The surface covered by the binder lay along a helix of the target and spread onto the loops around it, mixing small hydrophobic side chains with acidic and aromatic ones. The target was the Thoeris protein ThsB TIR-like domain-containing protein from Schaalia odontolytica, and the binder was a helical minibinder of 65 residues. All structures and binding outcomes described here were computed by prediction, not measured.

Target sequence: MLTRAFVSFDYDHDLEIKVALLAQSELSDSPFAIADWSIKEASPTWKSEARRRIRQCDVVIVLCGRHAHTATGVAEELKMAQEEGIPYFLLAGYSTGDVTKPSTALLSDKLYEWTWDNLKILVGGSR

Starting binder: SPEEYADELNSLIKEYDEAKDKDPKKREEAKKKIKEAHRLNRDALALVYPGAVIPALDYAVENIF

Folding the sequences together gives this model.
């Protein structure tokens, strides 16, 4: 009964934290599975593919790095989640104050601290 | 600086990902570099990443790459 998660991230700058999230999804006590194991968005039809995958997921995890505010792919995927009515949350990818939000984030969208306890609560729908 | 180590790790993982099906030799070389960079810089990386991320990267180095 694992929550199916779509992970939106900035491939150019935040691949390492995406890998960390993938690793957490493989832990024996993980409450979620990542629907797309692929490390990169390598398709000319990526927008239609991303929307289809988002529609099939229970939650979208938006990894927010230092460049999320200019990452157009992330901004578009977040907008897709909003349009499709799929729950989402923004997860701070770094412990410094440099983390930014995608341009399509709502004013009400909180940036959550990345801890294992928070992640488990957030994928369960407590937002 | 710790931020430069994080940028290096990201760049190496991109090399790994870009090489995957096309160039097994480059993928294996990138994998070795990722493991070595993480081993050498783990403590510095902990200054940049949330605390939950470092054990997750430990796992990734052993099980995903």
């Amino acid at each position: 009964m694992l929550t199916r998660a779509f992970v939106s991230f900035d491939y150019d700058h935040d691949l390492e934290i995406k890998v960390a999230l993938l690793a957490q999804s493989e832990l024996s006590d993980s409450p979620f599975a990542i629907a797309d194991w692929s490390i990169k968005e390598a398709s000319p039809t990526w927008k239609s593919e991303a929307r289809r995958r988002i529609r099939q997921c229970d939650v979208v995890i938006v990894l927010c790095g230092r460049h999320a505010h200019t990452a157009t792919g992330v901004a578009e995927e977040l907008k897709m989640a909003q349009e499709e009515g799929i729950p989402y949350f923004l997860l701070a990818g770094y412990s410094t104050g440099d983390v930014t939000k995608p341009s399509t984030a709502l004013l009400s969208d909180k940036l959550y601290e990345w801890t294992w306890d928070n992640l488990k609560i957030l994928v369960g729908g407590s937002r | 600086s710790p931020e430069e180590y994080a940028d290096e790790l990201n760049s190496l993982i991109k090399e790994y990902d870009e090489a995957k099906d096309k160039d097994p030799k480059k993928r294996e070389e990138a994998k070795k570099k990722i493991k070595e960079a993480h081993r050498l810089n783990r403590d510095a990386l902990a200054l940049v990443y949330p605390g939950a991320v470092i054990p997750a990267l430990d796992y990734a180095v052993e099980n995903i790459f």

At the start, binder helix 1 lay against the target's Y11, D12, L15 and E16. The end of helix 2 and the following loop met target G93 to S95, and helix 3 ran from target W114 across A20 and A23. Each candidate was made from, and compared with, the best design so far, called the parent.

## Candidate 1: E18Y

Binder E18, in helix 1, only grazed target Y11 and K40. With E18Y the design ranked about level with the parent, which was kept. The new tyrosine rested against target Y11, and binder K14 gained a hydrogen bond to the backbone of target D12, but these additions apparently counted for little.

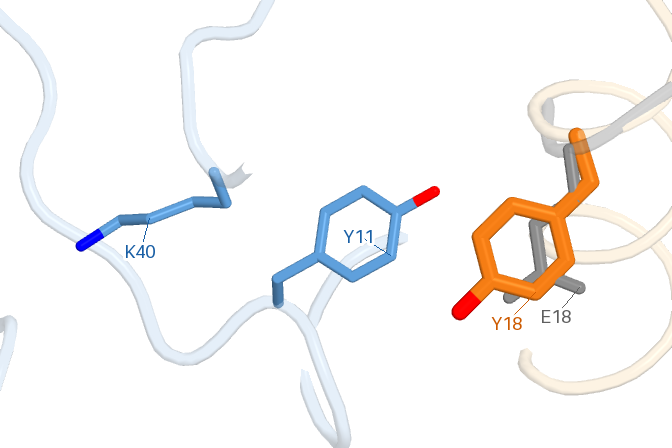
E18Y beside target Y11 and K40, with the old side chain in gray, the new one in orange and target residues in blue. Each close-up shows one of several predicted models, with close polar atoms joined by dashes; the text counts only contacts that most of the models share.

## Candidate 2: V48W and A60L

Binder V48 ended helix 2, touching target Y94 and hydrogen bonding through its backbone to S95, while A60 in helix 3 brushed target V19 and A23. The pair of replacements ranked lower and was dropped. W48 reached target R66 and T96 but kept only the backbone-to-backbone bond with S95. L60 met target V19, which binder F65 lost, and the salt bridge from binder K14 to target D12 disappeared. Either larger side chain may have disturbed the existing fit.

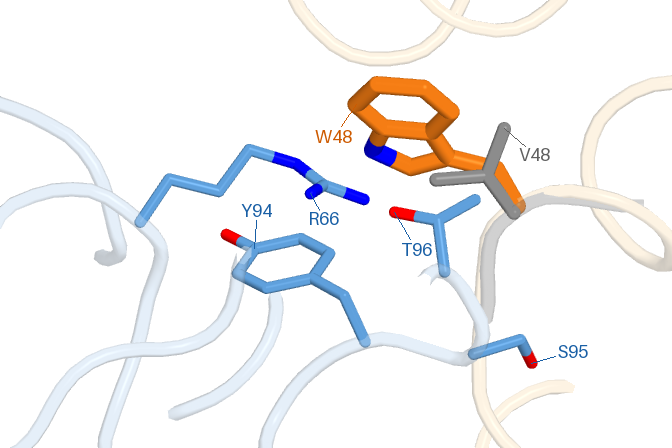
V48W with target R66, Y94, S95 and T96.

## Candidate 3: E18K and P50L

Binder E18 had little contact with the target, whereas P50, in the loop after helix 2, nestled against target G93, Y94 and W114. This candidate was predicted to bind far more weakly. K18 remained marginal, and L50 exchanged target G93 and W114 for A92, S95 and E113. Binder V53 also left target A20, and binder K14 lost its salt bridge. Proline's ring probably both shaped the loop and suited the aromatic surface, although P50L was never tested alone.

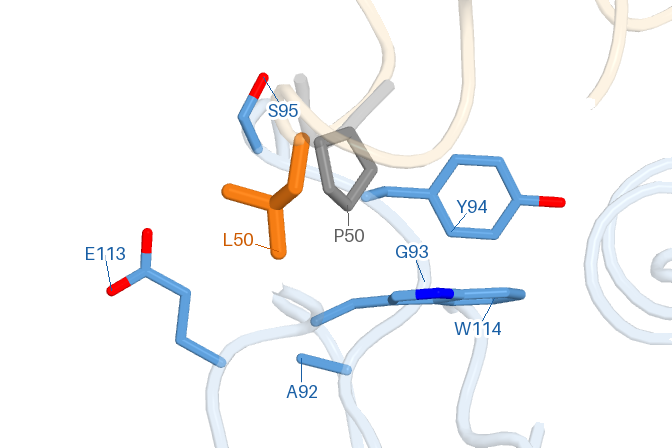
P50L among target A92, G93, Y94, S95, E113 and W114.

## Candidate 4: L40K

L40, in binder helix 2, had no lasting contact with the target. L40K left the ranking essentially unchanged and was not carried forward. The lysine did not engage the target either, so the position seemed to tolerate a charge without benefiting from it.

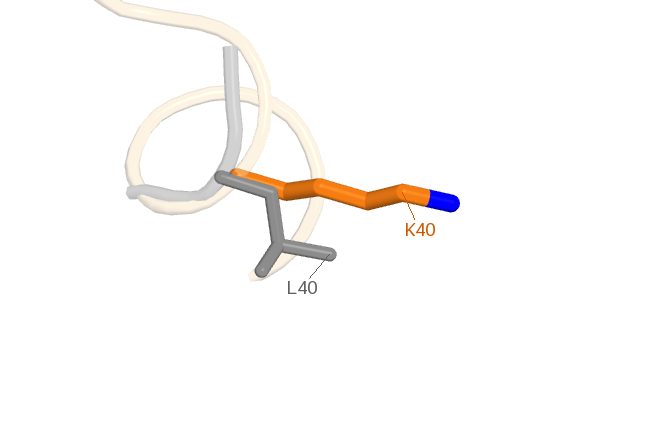
L40K, with no target residue near enough to draw.

## Candidate 5: A52Y

Binder A52, early in helix 3, sat against target W114 and T115. Tyrosine there ranked far below the parent. It touched target W116 instead of those residues, and further along the helix binder Y59 lost target L27. The ring was probably too large for the space where alanine had let the helix approach closely.

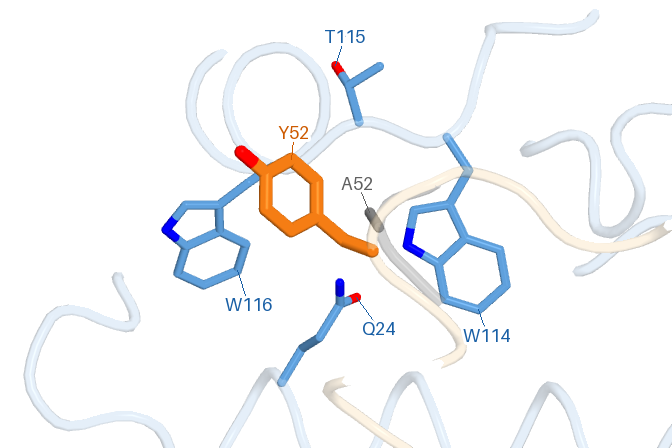
A52Y with target Q24, W114, T115 and W116.

## Candidate 6: N10H

In binder helix 1, N10 hydrogen bonded to the backbone of target D12, L15 and E16 and lay against H13 and E16. The N10H design was predicted to bind more tightly and became the parent. Histidine bonded to the backbone of target D12 and H13, and also to the side chain of E16. Binder E3 gained a salt bridge with target R66 and binder D17 reached target L15, while binder L9 left target E16. The likely advantage was a longer polar side chain that could serve both the backbone and the carboxylate.

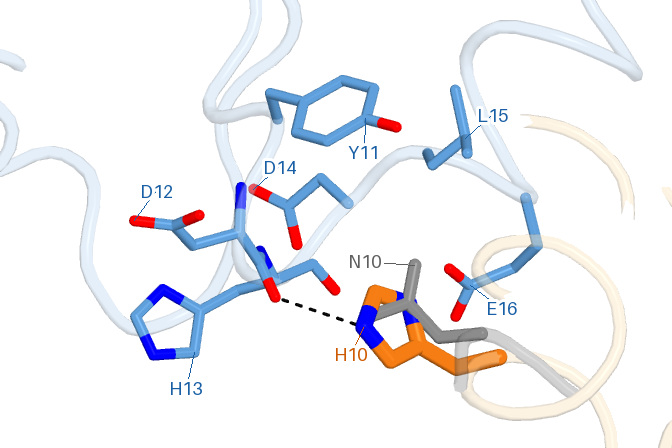
N10H beside the target stretch from Y11 to E16.

## Candidate 7: H10N and A19V

H10N reverted the binder histidine that bonded to target D12, H13 and E16, and A19V changed a helix 1 residue with no steady target partner. The combination ranked lower, so H10 stayed. Asparagine resumed its backbone bonds without bonding to the target's E16 side chain, and the contacts recently gained by binder E3 and D17 vanished. V19 stayed clear of the target. Given the previous candidate, the reversion was the likelier cause.

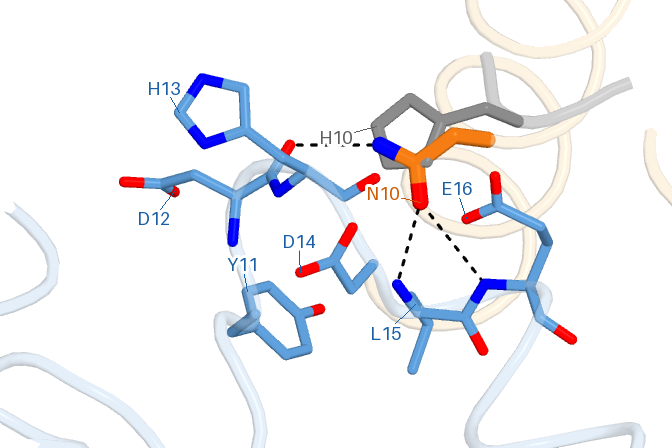
H10N beside the target stretch from Y11 to E16.

## Candidate 8: E3Q and Y59A

Binder E3, in helix 1, formed a salt bridge with target R66, and Y59, in helix 3, covered target A23, E26 and L27. Predicted binding was weaker with the two replacements. Q3 still hydrogen bonded to target R66, but A59 scarcely reached target A23. Binder V53 and I64 also lost target A20 and E26, respectively. Removing the ring may have loosened helix 3, though the lost charge pair could have contributed.

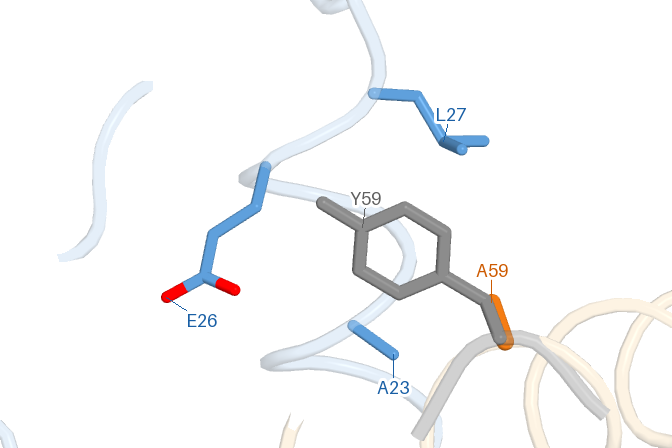
Y59A with target A23, E26 and L27.

## Candidate 9: R27K

R27, in binder helix 2, made no sustained contact with the target. The candidate carrying R27K ranked much like the parent and was set aside. Lysine kept the positive charge and likewise found no partner, consistent with a conservative change outside the interface.

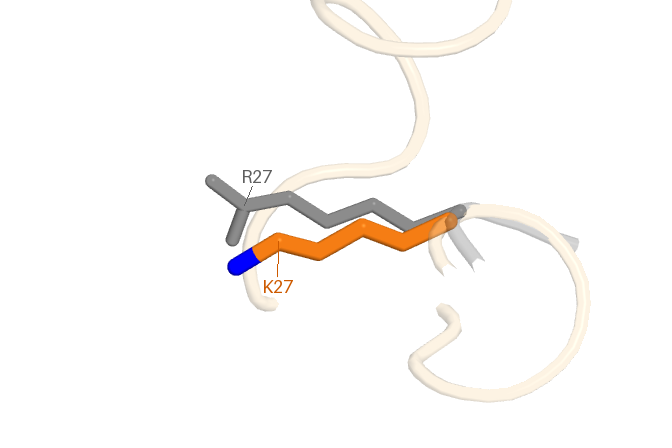
R27K, with no target residue within drawing distance.

## Candidate 10: H10E and Y59N

Binder H10 hydrogen bonded to target D12, H13 and E16, while binder Y59 lay over target A23, E26 and L27. Replacing both sent the design far down the ranking. E10 lost the histidine's hydrogen bonds and placed a negative charge near target E16, and N59 retained only target A23. The salt bridge from binder E3 went too. Charge repulsion and reduced packing were both plausible causes, and their shares could not be separated.

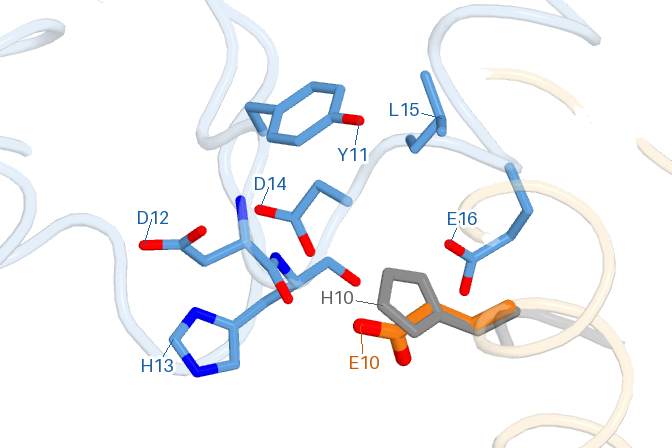
H10E beside the target stretch from Y11 to E16.

## Candidate 11: L9F and L57F

Binder L9, in helix 1, no longer touched the target steadily, and L57, in helix 3, rested on target A20. The design with both phenylalanines ranked higher and became the parent. F9 had no steady target contact, but F57 spanned target E16 and A20. Binder Y59 gained a hydrogen bond to target E26, while binder V48 slipped off target Y94. The broader ring at 57 may have covered the target helix better, and F9 may have altered packing within the binder. Neither was tested alone.

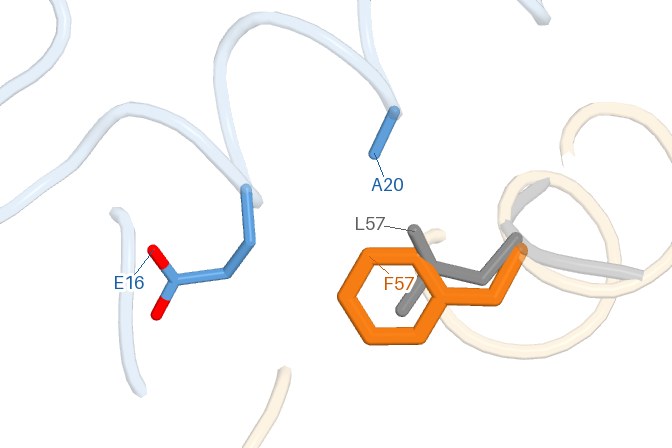
L57F with target E16 and A20.

## Candidate 12: A52S

Binder A52 still lay against target W114 and T115. A52S made no appreciable difference to predicted binding, and alanine was retained. Serine touched target T115, hydrogen bonded to the backbone of W114, and bonded through its own backbone to target Q24. It seemed small enough to fit where tyrosine had not, with the new bonds perhaps only repaying the cost of taking a hydroxyl out of water.

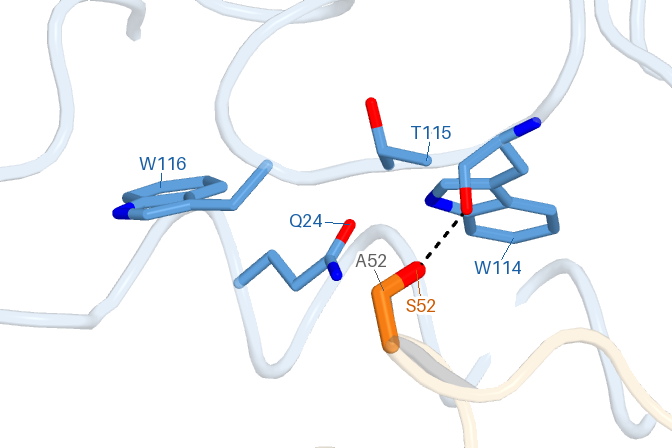
A52S with target Q24, W114, T115 and W116.

## Candidate 13: H10Q and L40K

Binder H10 linked the backbone of target D12 and H13 with the E16 side chain, and binder L40 lay outside the interface. This candidate ranked on a par with the parent, which stayed. Q10 lost the bond to target D12 but kept those to H13 and E16, while K40 again found no partner. Because L40K alone had been neutral earlier, glutamine appeared to stand in for histidine, plausibly as another uncharged donor able to reach the carboxylate.

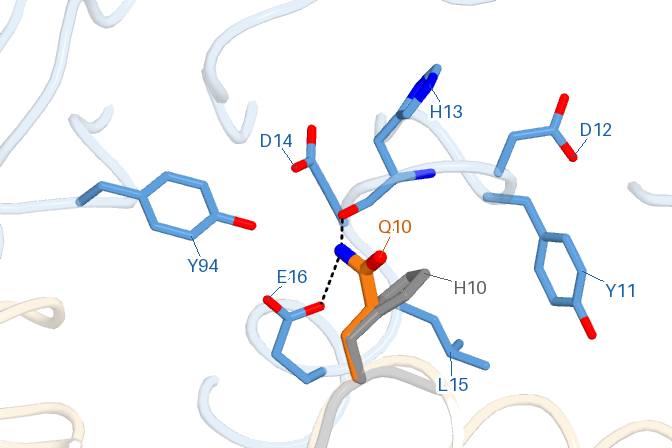
H10Q with target Y11 to E16 and Y94.

## Candidate 14: E18R

Binder E18 was only in glancing contact with target Y11. The ranking hardly moved with E18R, and the replacement was not adopted. Arginine also just skimmed Y11, although binder K14 gained a bond to the backbone of target D12. Charge at this peripheral position seemed to matter little.

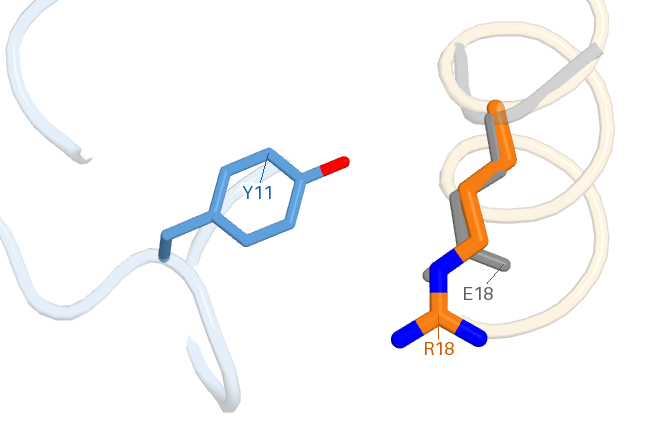
E18R beside target Y11.

## Candidate 15: L12A

L12, in binder helix 1, had no persistent contact with the target. The L12A design ranked far lower than the parent. It could not be placed on the target with confidence, so contacts offered no explanation. The leucine may have supported the binder's own core, where alanine would leave a cavity.

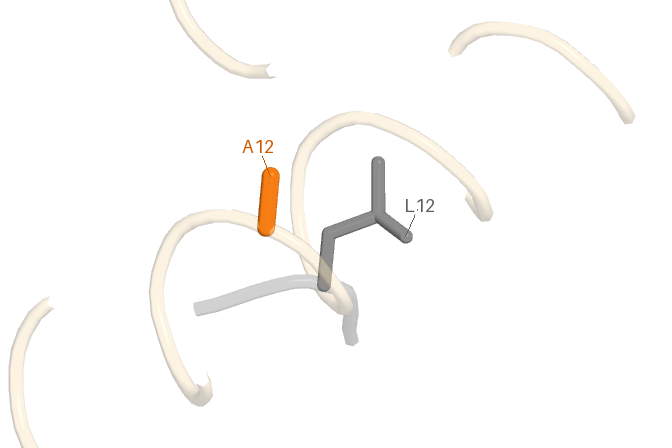
L12A, with no target residue close enough to show.

## Candidate 16: Y59V and I64K

In binder helix 3, Y59 covered target A23, E26 and L27 and hydrogen bonded to E26, while I64 lay against target L22, A23 and E26. The double replacement was predicted to bind far more weakly and was discarded. No reliable arrangement of the complex emerged, leaving the new contacts unknown. Valine is shorter than tyrosine and lysine is charged, so either could have undermined this largely hydrophobic patch.

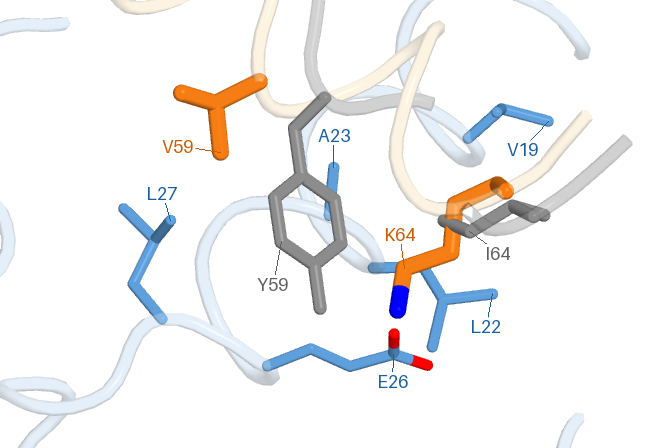
Y59V and I64K, laid onto the parent's pose, with target V19, L22, A23, E26 and L27.

## The best design and what the target favored

The best design was candidate 11, carrying L9F, N10H and L57F. It ranked far above the starting binder, and its interface was predicted with confidence.

Final binder: SPEEYADEFHSLIKEYDEAKDKDPKKREEAKKKIKEAHRLNRDALALVYPGAVIPAFDYAVENIF

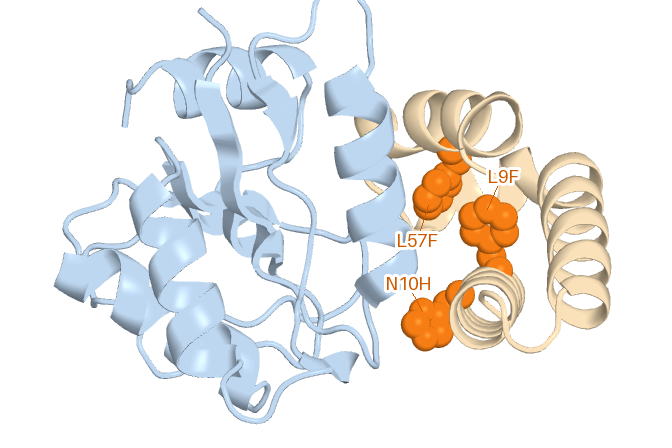
The whole final complex, with the target in pale blue, the binder in pale orange and the side chains that differ from the start as orange spheres.

In binder helix 1, the predictions favored a hydrogen bond donor at position 10 that could reach both the target backbone near H13 and the E16 side chain. Histidine ranked above asparagine, and glutamine appeared comparable to histidine. Binder I13, K14 and D17, never varied, completed this patch against target Y11, D12, L15 and E16.

In the middle of the interface, the favored design kept binder V48 and Y49 bonded through their backbones to target S95, a proline at 50 against target Y94 and W114, and a small residue at 52. Along the target helix from A20 to L27, it presented large aromatic or hydrophobic side chains: F57, which arrived together with F9, then Y59 and I64.

The predictions disfavored tyrosine at binder position 52 and trimming L12 to alanine, even though that leucine made no steady target contact. On the less direct evidence of paired replacements, they also argued against an acid at 10, added bulk at 48 and 60, loss of P50, a smaller residue at 59 and lysine at 64. Binder positions 18, 27 and 40 tolerated the single replacements tried but offered no predicted gain.